A phenylalanine, flanked by leucines and isoleucines and close to a glutamate-rich helix, marks the binding site on this chemotaxis protein from Campylobacterales. The binder is a nanobody of 113 residues. All structures and binding verdicts here come from computation, and none from experiment.

Target: MAIDNSSYDSLENTYVKIQEFFDKNQLKAEHSAMIVKHEELAELLESFDVEALEEQSKDINALHKQLDEIKEVSEKIVENLNDVGDSVSSATKVASGLDEVFLKITKIIV

Starting nanobody: QVQLVESGGGLVQPGRSLRLSCAASGYTGTFARMAWYRQAPGKQRELVASISLFGITNYADSVKGRFTISRDNGKNTVYLQMNSLKPEDTAVYYCNVGRDDYWGQGTQVTVSS

Predicted structure:
């Protein structure tokens, strides 16, 4: 059975895109939540192992739906970074999106 | 600003139990990893237990089977259930999040007759 790492890959891309945002922009106090949560995303990725989750799961279909939802939220974070009106609003939306990723992970039943 | 407050330490007799708590405030999200460290007088700080957001745990060999780490993600709180306590467990216990970025002030655990 092939392992679908698309949720991991999407989160890794989100991590990279947020770093690119930091490299391009002068960071202000309003970005502090985004900065802390970006650091937390790096640590999350170190422990994110789809194969391990599948081995422990008692409901593979539910797990795959949860991973797909995480992927969708991750993709929306990148869309918010690409908003033409790049501003404090973009940082707030990204921070909220990261909160939603983490929240959805807490609800994965293994 | 992230602040960590430990509680639950105290003086107990060998063989007894304590439950440590650490609540994080000033952070609106959930931490990817939460951990307990301890430092006895004259010793280096050592990892006691860690728990990931996925529920993956790690324990120091000296506490395996006696200590259990857990977390309540809705409260941003990590716990350490310490059973069958020994004099060697005497230390200041610190909670930690954000890799090395955020530490509590510590709570003293003393196991003595």
């Amino acid at each position: 059975m092939a392992i679908d790492n698309s949720s991991y890959d999407s989160l890794e891309n989100t991590y990279v895109k947020i770093q690119e945002f930091f490299d391009k922009n002068q960071l202000k106090a309003e970005h502090s939540a985004m900065i802390v949560k970006h650091e937390e995303l790096a640590e999350l990725l170190e422990s994110f192992d789809v194969e391990a989750l599948e081995e422990q799961s008692k409901d593979i279909n539910a797990l795959h739906k949860q991973l797909d939802e995480i992927k969708e939220v991750s993709e929306k974070i990148v869309e918010n970074l690409n908003d033409v009106g790049d501003s404090v609003s973009s940082a707030t939306k990204v921070a909220s999106g990261l909160d939603e990723v983490f929240l959805k992970i807490t609800k994965i039943i293994v | 600003q992230v602040q960590l407050v430990e509680s639950g330490g105290g003086l107990v007799q060998p063989g007894r139990s304590l439950r440590l708590s650490c609540a994080a405030s000033g952070y609106t999200g959930t931490f990817a990893r939460m951990a307990w460290y301890r430092q006895a007088p004259g010793k280096q700080r050592e990892l006691v237990a860690s728990i990931s957001l996925f529920g993956i745990t790690n324990y120091a060999d000296s506490v395996k089977g006696r200590f259990t780490i857990s977390r309540d993600n809705g409260k941003n709180t990590v716990y350490l259930q310490m059973n069958s306590l020994k004099p060697e467990d005497t230390a200041v216990y610190y909670c930690n999040v954000g890799r090395d970025d955020y530490w509590g002030q510590g709570t003293q655990v003393t196991v003595s007759s």

Numbering runs sequentially along each chain and follows no antibody scheme. Each trial mutates the incumbent, the best design so far, and is judged against it.

## Trial 1: Positions 99 and 102

In the binder's CDR3, arginine 99 goes to lysine and tyrosine 102 to valine. Arg99 forms a salt bridge with target Glu46, while Tyr102 only grazes target Val36. By the model, the variant is far less likely to bind, and it cannot be placed reliably. Lysine keeps the charge with less reach and valine gives up a ring, but either could be responsible.

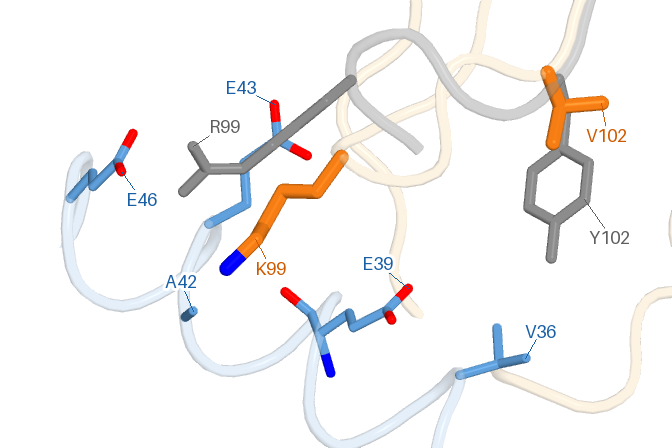
Arginine 99 to lysine and tyrosine 102 to valine, overlaid on the earlier pose near target Glu46 and Val36, with old side chains gray, new ones orange and target residues blue. Each close-up shows one of several predicted models, with close polar atoms joined by dashes; the text counts only contacts that most of the models share.

## Trial 2: Positions 27 and 99

Tyrosine 27 to histidine accompanies arginine 99 to glycine. Tyr27, in CDR1, lies against target Val36 and Lys37, and Arg99 pairs with target Glu46. Predicted binding becomes much less likely, with no dependable pose. Glycine cannot make the salt bridge and histidine offers a smaller, more polar ring, so both are suspects.

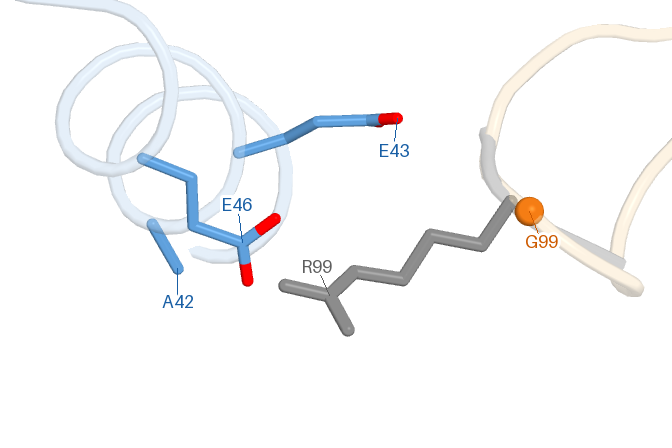
Arginine 99 to glycine, overlaid on the earlier pose near target Ala42, Glu43 and Glu46.

## Trial 3: Position 102

The mutation is tyrosine 102 to phenylalanine, where the binder's ring just brushes target Val36. The variant is more likely to bind, by the model, and becomes the incumbent. Binder Phe102 now rests properly against Val36. Losing the hydroxyl probably lets the ring settle closer to this nonpolar side chain.

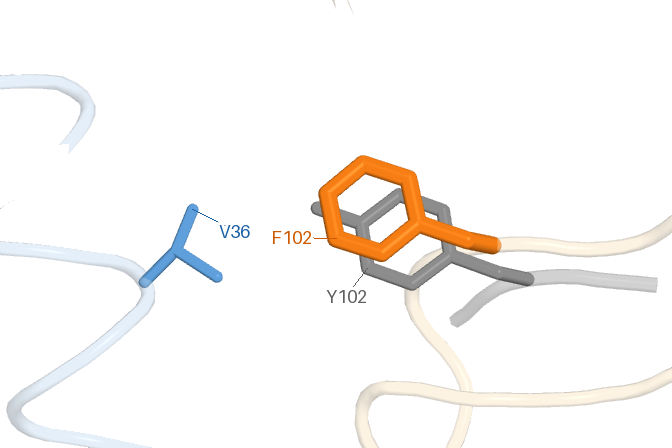
Tyrosine 102 to phenylalanine beside target Val36.

## Trial 4: Position 53

In CDR2, leucine 53 to serine replaces a side chain nestled among target Leu44, Phe102, Ile105 and Thr106. The model finds binding far less likely and gives no trustworthy pose. A small polar residue presumably leaves this largely hydrophobic patch unfilled.

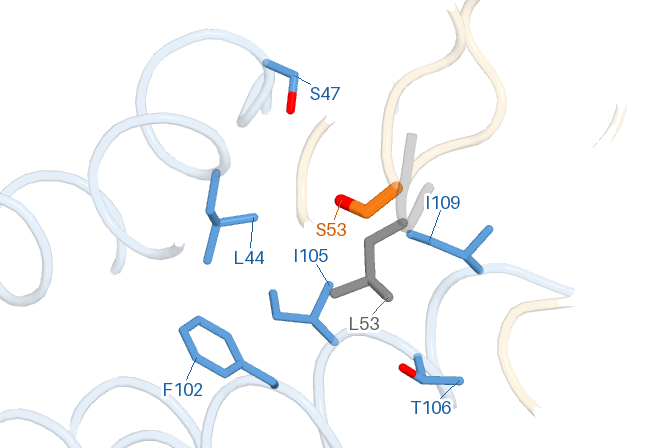
Leucine 53 to serine among target Leu44, Phe102, Ile105 and Thr106.

## Trial 5: Positions 32 and 53

Alanine 32 to histidine comes with leucine 53 to phenylalanine. Ala32, in CDR1, touches target Glu43 and Leu44 and makes a backbone hydrogen bond to Glu40. Binder Leu53 occupies the patch around target Ile105. This pair is much less likely to bind in the prediction, and its placement is uncertain. Either ring could crowd a close-fitting spot.

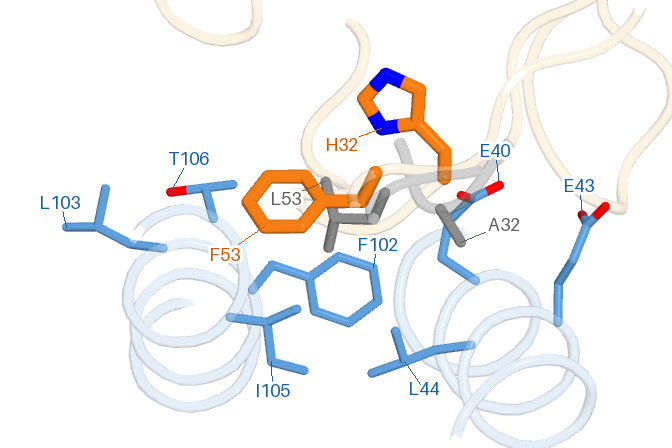
Alanine 32 to histidine and leucine 53 to phenylalanine, overlaid on the earlier pose near target Glu40, Leu44 and Phe102.

## Trial 6: Position 27

Tyrosine 27 to tryptophan enlarges the ring that leans on target Val36 and Lys37. The computed likelihood of binding falls sharply, and no reliable pose emerges. Being aromatic is apparently not enough, perhaps because the indole is the wrong shape for this space.

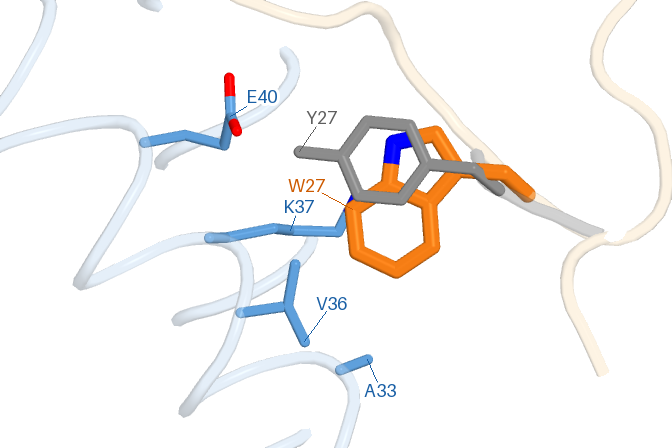
Tyrosine 27 to tryptophan near target Val36, Lys37 and Glu40.

## Trial 7: Position 27

Tyrosine 27 to glutamate puts an acid in place of the ring against target Val36 and Lys37. By the model, binding is far less likely, with the complex left undefined. Any attraction to Lys37 seems a poor substitute for the ring's flat surface, and target Glu40 may repel the new charge.

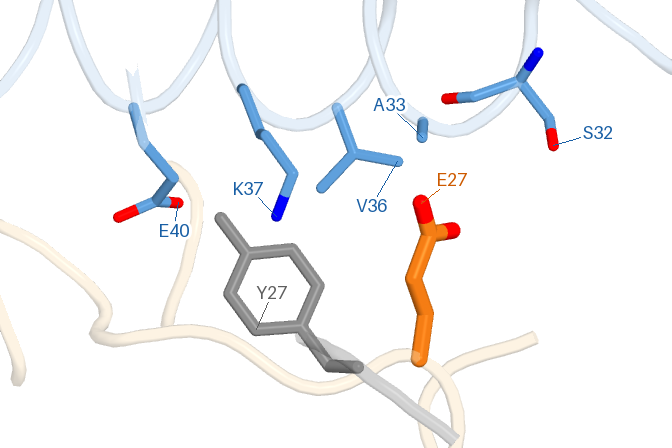
Tyrosine 27 to glutamate near target Val36, Lys37 and Glu40.

## Trial 8: Positions 99 and 102

Arginine 99 to isoleucine and phenylalanine 102 to lysine alter the binder's contacts with target Glu46 and Val36, respectively. The model rates the variant much less likely to bind and cannot position it with confidence. A hydrocarbon replaces the acid's partner and a charge replaces the valine's, so both look mismatched, though their effects cannot be separated.

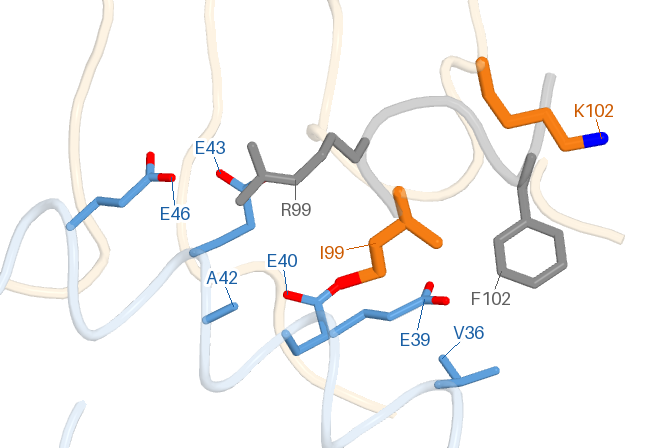
Arginine 99 to isoleucine and phenylalanine 102 to lysine near target Glu46 and Val36.

## Trial 9: Position 98

Glycine 98 to aspartate adds a side chain where CDR3 skims target Glu40. Binding is predicted to be far less likely, and the pose is unresolved. There may be little room here, and a carboxylate would also face an already acidic helix.

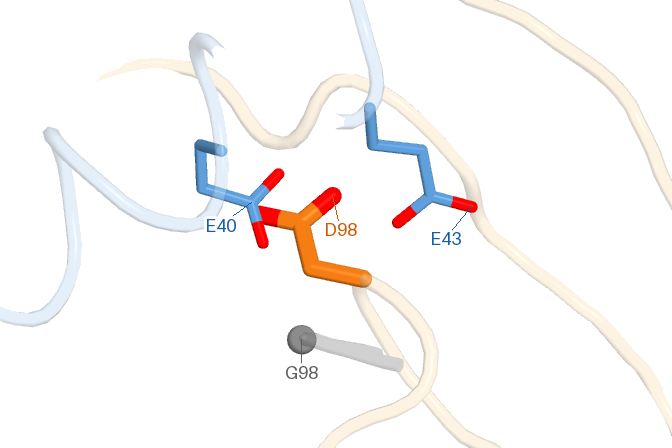
Glycine 98 to aspartate, overlaid on the earlier pose near target Glu40 and Glu43.

## Trial 10: Position 56

Isoleucine 56 to serine changes a CDR2 residue in only glancing contact with target Ser47. The variant is much less likely to bind, by the model, and has no settled placement. So light a contact does not explain the loss; Ile56 may instead support the loop's shape.

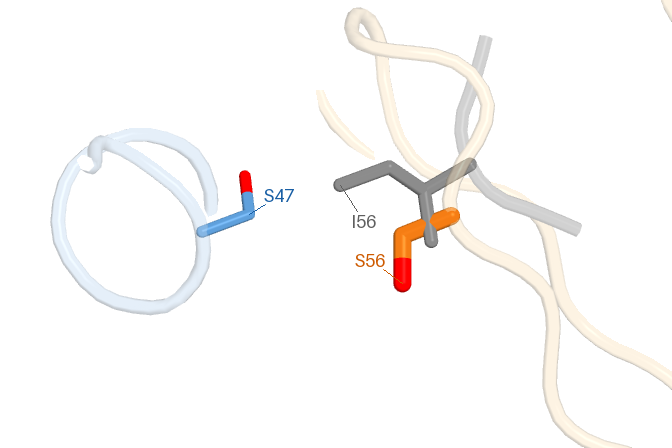
Isoleucine 56 to serine beside target Ser47.

## Trial 11: Position 98

Glycine 98 to arginine brings a positive charge to the spot that grazes target Glu40. The model makes this variant far less likely to bind. Arg98 does form salt bridges with target Glu39 and Glu40, but binder Tyr27 loses target Lys37 and binder Phe31 loses Glu40. Since both charges fare badly, the likely problem is having a sizeable side chain here, which can displace neighbouring contacts.

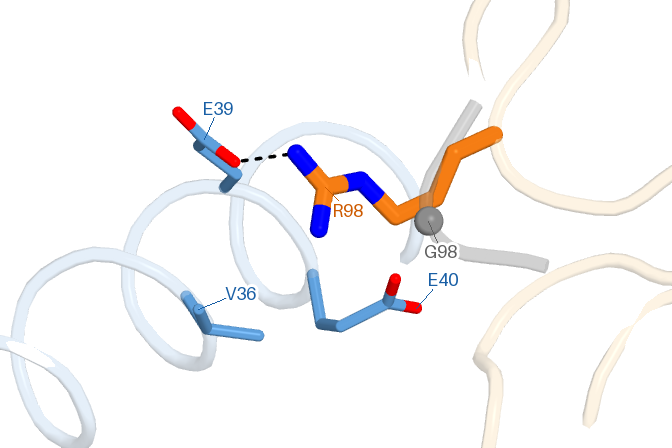
Glycine 98 to arginine near target Val36, Glu39 and Glu40.

## Trial 12: Position 102

Phenylalanine 102 to leucine swaps the binder's ring against target Val36 for a branched chain. Modelled binding becomes much less likely, without a credible pose. Hydrophobicity alone seems insufficient. A preference for a flat ring would also fit the trials that include valine or lysine here.

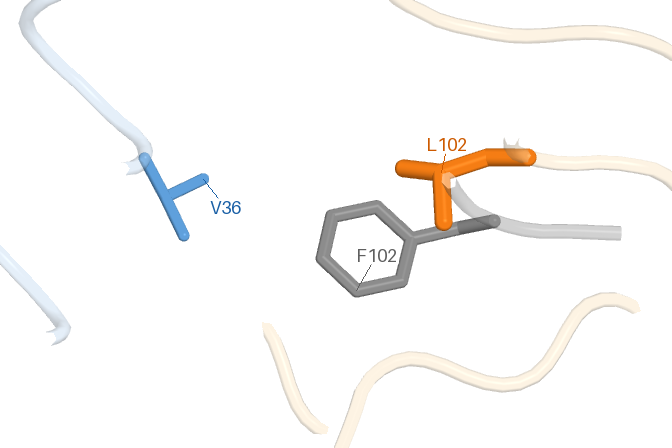
Phenylalanine 102 to leucine beside target Val36.

## Trial 13: Position 27

Tyrosine 27 to arginine substitutes a long, basic side chain for the ring beside target Val36 and Lys37. By the model, the result is far less likely to bind, and its orientation is in doubt. Repulsion from Lys37 may contribute, but the losses with tryptophan and glutamate suggest that tyrosine's particular fit matters most.

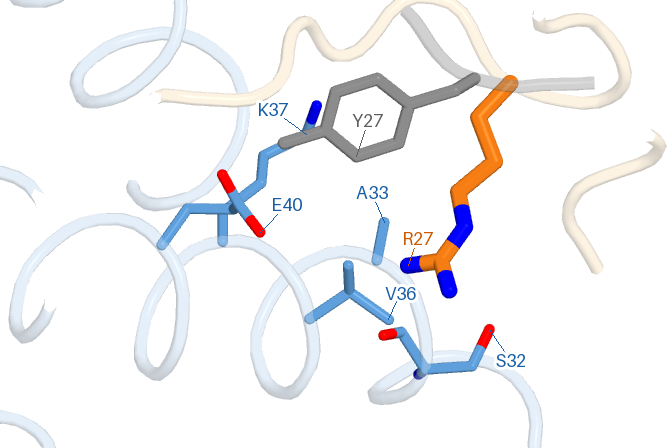
Tyrosine 27 to arginine, overlaid on the earlier pose near target Val36, Lys37 and Glu40.

## Trial 14: Position 54

Phenylalanine 54 to tyrosine adds a hydroxyl to a CDR2 ring surrounded by target Leu44, Ser47, Phe48, Leu53 and Ile105. The predicted chance of binding drops steeply, and no firm pose remains. This mostly nonpolar pocket probably lacks the room or a hydrogen-bond partner for the hydroxyl.

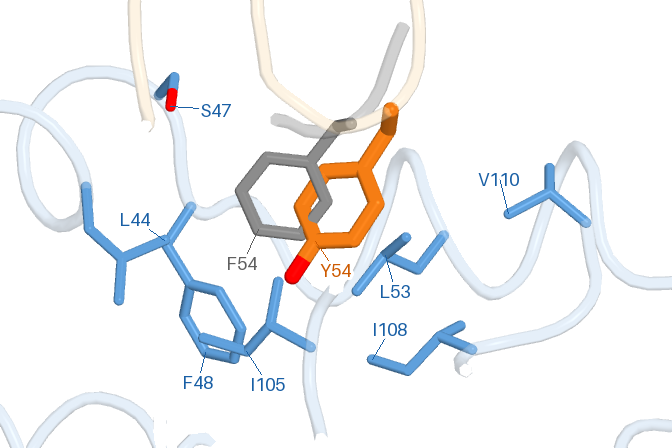
Phenylalanine 54 to tyrosine among target Leu44, Phe48, Leu53 and Ile105.

## Trial 15: Positions 30 and 55

Threonine 30 to isoleucine is combined with glycine 55 to leucine. In the incumbent, Thr30 lightly touches target Phe102 and Thr106, and Gly55 has no lasting target contact. The variant is far more likely to bind, by the model, and both mutations are carried forward. Ile30 lies against target Phe102, Leu103 and Thr106, while Leu55 reaches target Ile109. Covering more of this helix's hydrophobic face probably explains the gain, though neither mutation can be credited alone.

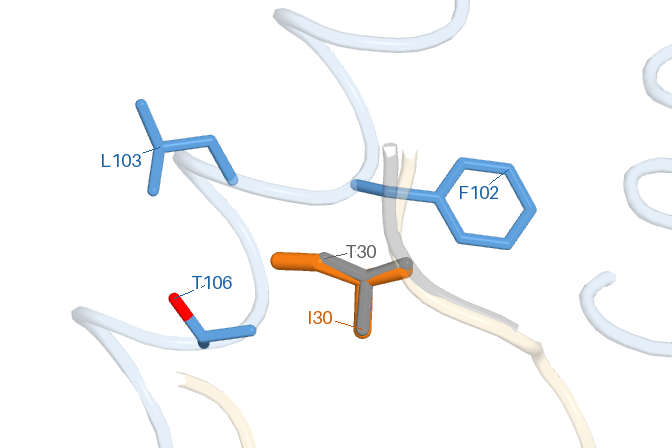
Threonine 30 to isoleucine near target Phe102, Leu103 and Thr106.

## Trial 16: Position 53

Leucine 53 to isoleucine moves the branch point of the side chain that meets target Leu44, Phe102, Ile105 and Thr106. The model judges binding more likely, making this the incumbent. Ile53 keeps those partners except Leu44, and binder Ile30 loses target Phe102. In exchange, binder Phe54 gains target Ile109, and framework Asn73 hydrogen-bonds to the backbone of target Thr106. The new shape seems to seat the nanobody better along this helix.

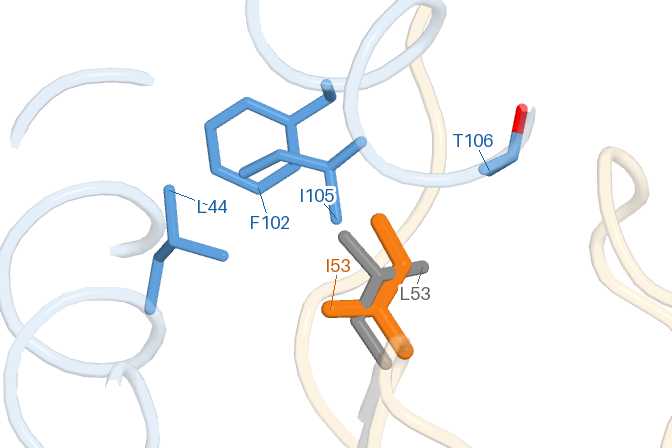
Leucine 53 to isoleucine among target Leu44, Phe102, Ile105 and Thr106.

## Trial 17: Position 53

Isoleucine 53 to valine trims a carbon from the side chain touching target Phe102, Ile105 and Thr106. Binding is much less likely, according to the model. The pose shifts, leaving Val53 just grazing target Ile109. Binder Phe31 picks up target Glu43, Leu44 and Phe102, but Tyr27 leaves target Val36 and Lys37, and Thr28 loses its hydrogen bond to Lys37. Valine is probably too short to hold the nanobody in register.

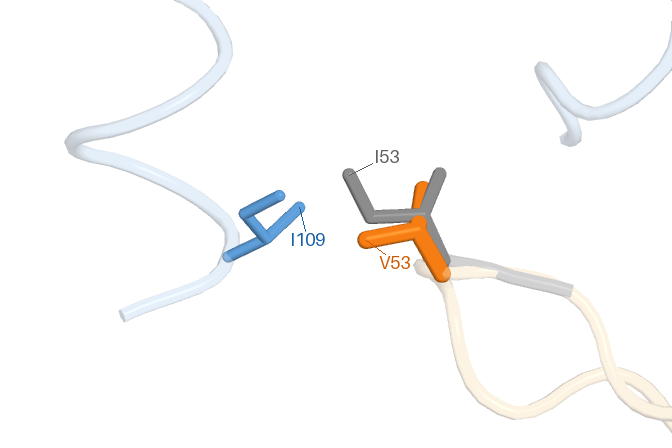
Isoleucine 53 to valine near target Ile109, with the old binder overlaid on the new pose.

## Trial 18: Positions 30 and 31

Isoleucine 30 to phenylalanine and phenylalanine 31 to isoleucine exchange neighbours in CDR1. Ile30 contacts target Leu103 and Thr106, and Phe31 contacts target Glu40. By the model, the variant is far less likely to bind. In a shifted pose, Phe30 meets target Glu40, Leu44, Phe102 and Ile105, with a backbone hydrogen bond to Glu40, while Ile31 finds no steady partner. Binder Tyr27 and Thr28 lose their hold on the target's Val36 and Lys37 region. The relocated ring may pull the loop out of place, but either mutation could contribute.

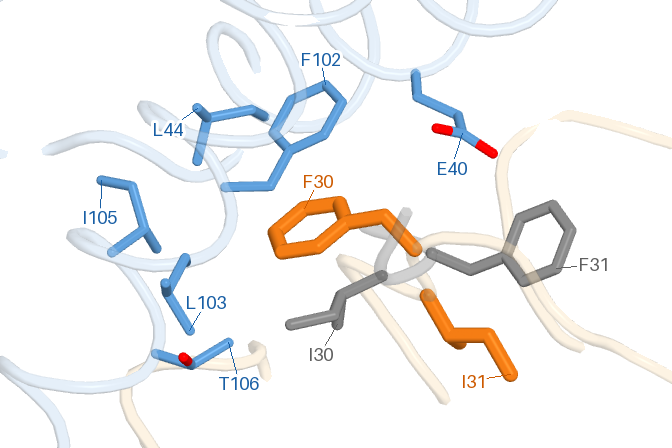
Isoleucine 30 to phenylalanine and phenylalanine 31 to isoleucine near target Glu40, Leu44, Phe102 and Ile105.

## What the target wants

The best design comes from trial 16 and carries threonine 30 to isoleucine, leucine 53 to isoleucine, glycine 55 to leucine and tyrosine 102 to phenylalanine. Its interface is predicted with confidence, and by the model it is far more likely to bind than the start.

Final nanobody: QVQLVESGGGLVQPGRSLRLSCAASGYTGIFARMAWYRQAPGKQRELVASISIFLITNYADSVKGRFTISRDNGKNTVYLQMNSLKPEDTAVYYCNVGRDDFWGQGTQVTVSS

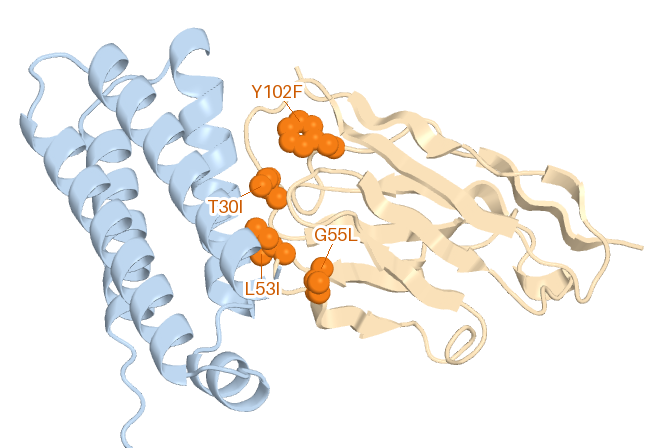
The final complex, with the target pale blue, the binder pale orange and side chains that differ from the start as orange spheres.

The predictions favor closely fitted nonpolar side chains on the target's hydrophobic face. Binder Ile53 meets target Phe102, Ile105 and Thr106, and binder Phe54 fills the pocket by target Leu44 and Phe48. Binder Ile30 and Leu55, supported only as a pair, extend the cover to target Leu103 and Ile109.

Around target Val36, they favor the binder's Tyr27 and Phe102 rings, with Thr28 hydrogen-bonding to target Lys37 and Asp99. Along the acidic helix, the best design keeps Phe31 and a small Ala32 by target Glu40, Arg33 paired with target Glu43, and Arg99 with both Glu43 and Glu46. Of these four binder residues, none is tested alone.

The predictions argue against shortening the binder's residue 53, adding a hydroxyl at 54, putting serine at 56, or giving up the rings at 27 and 102. They also favor leaving Gly98 alone, since even new salt bridges there come at the cost of contacts nearby.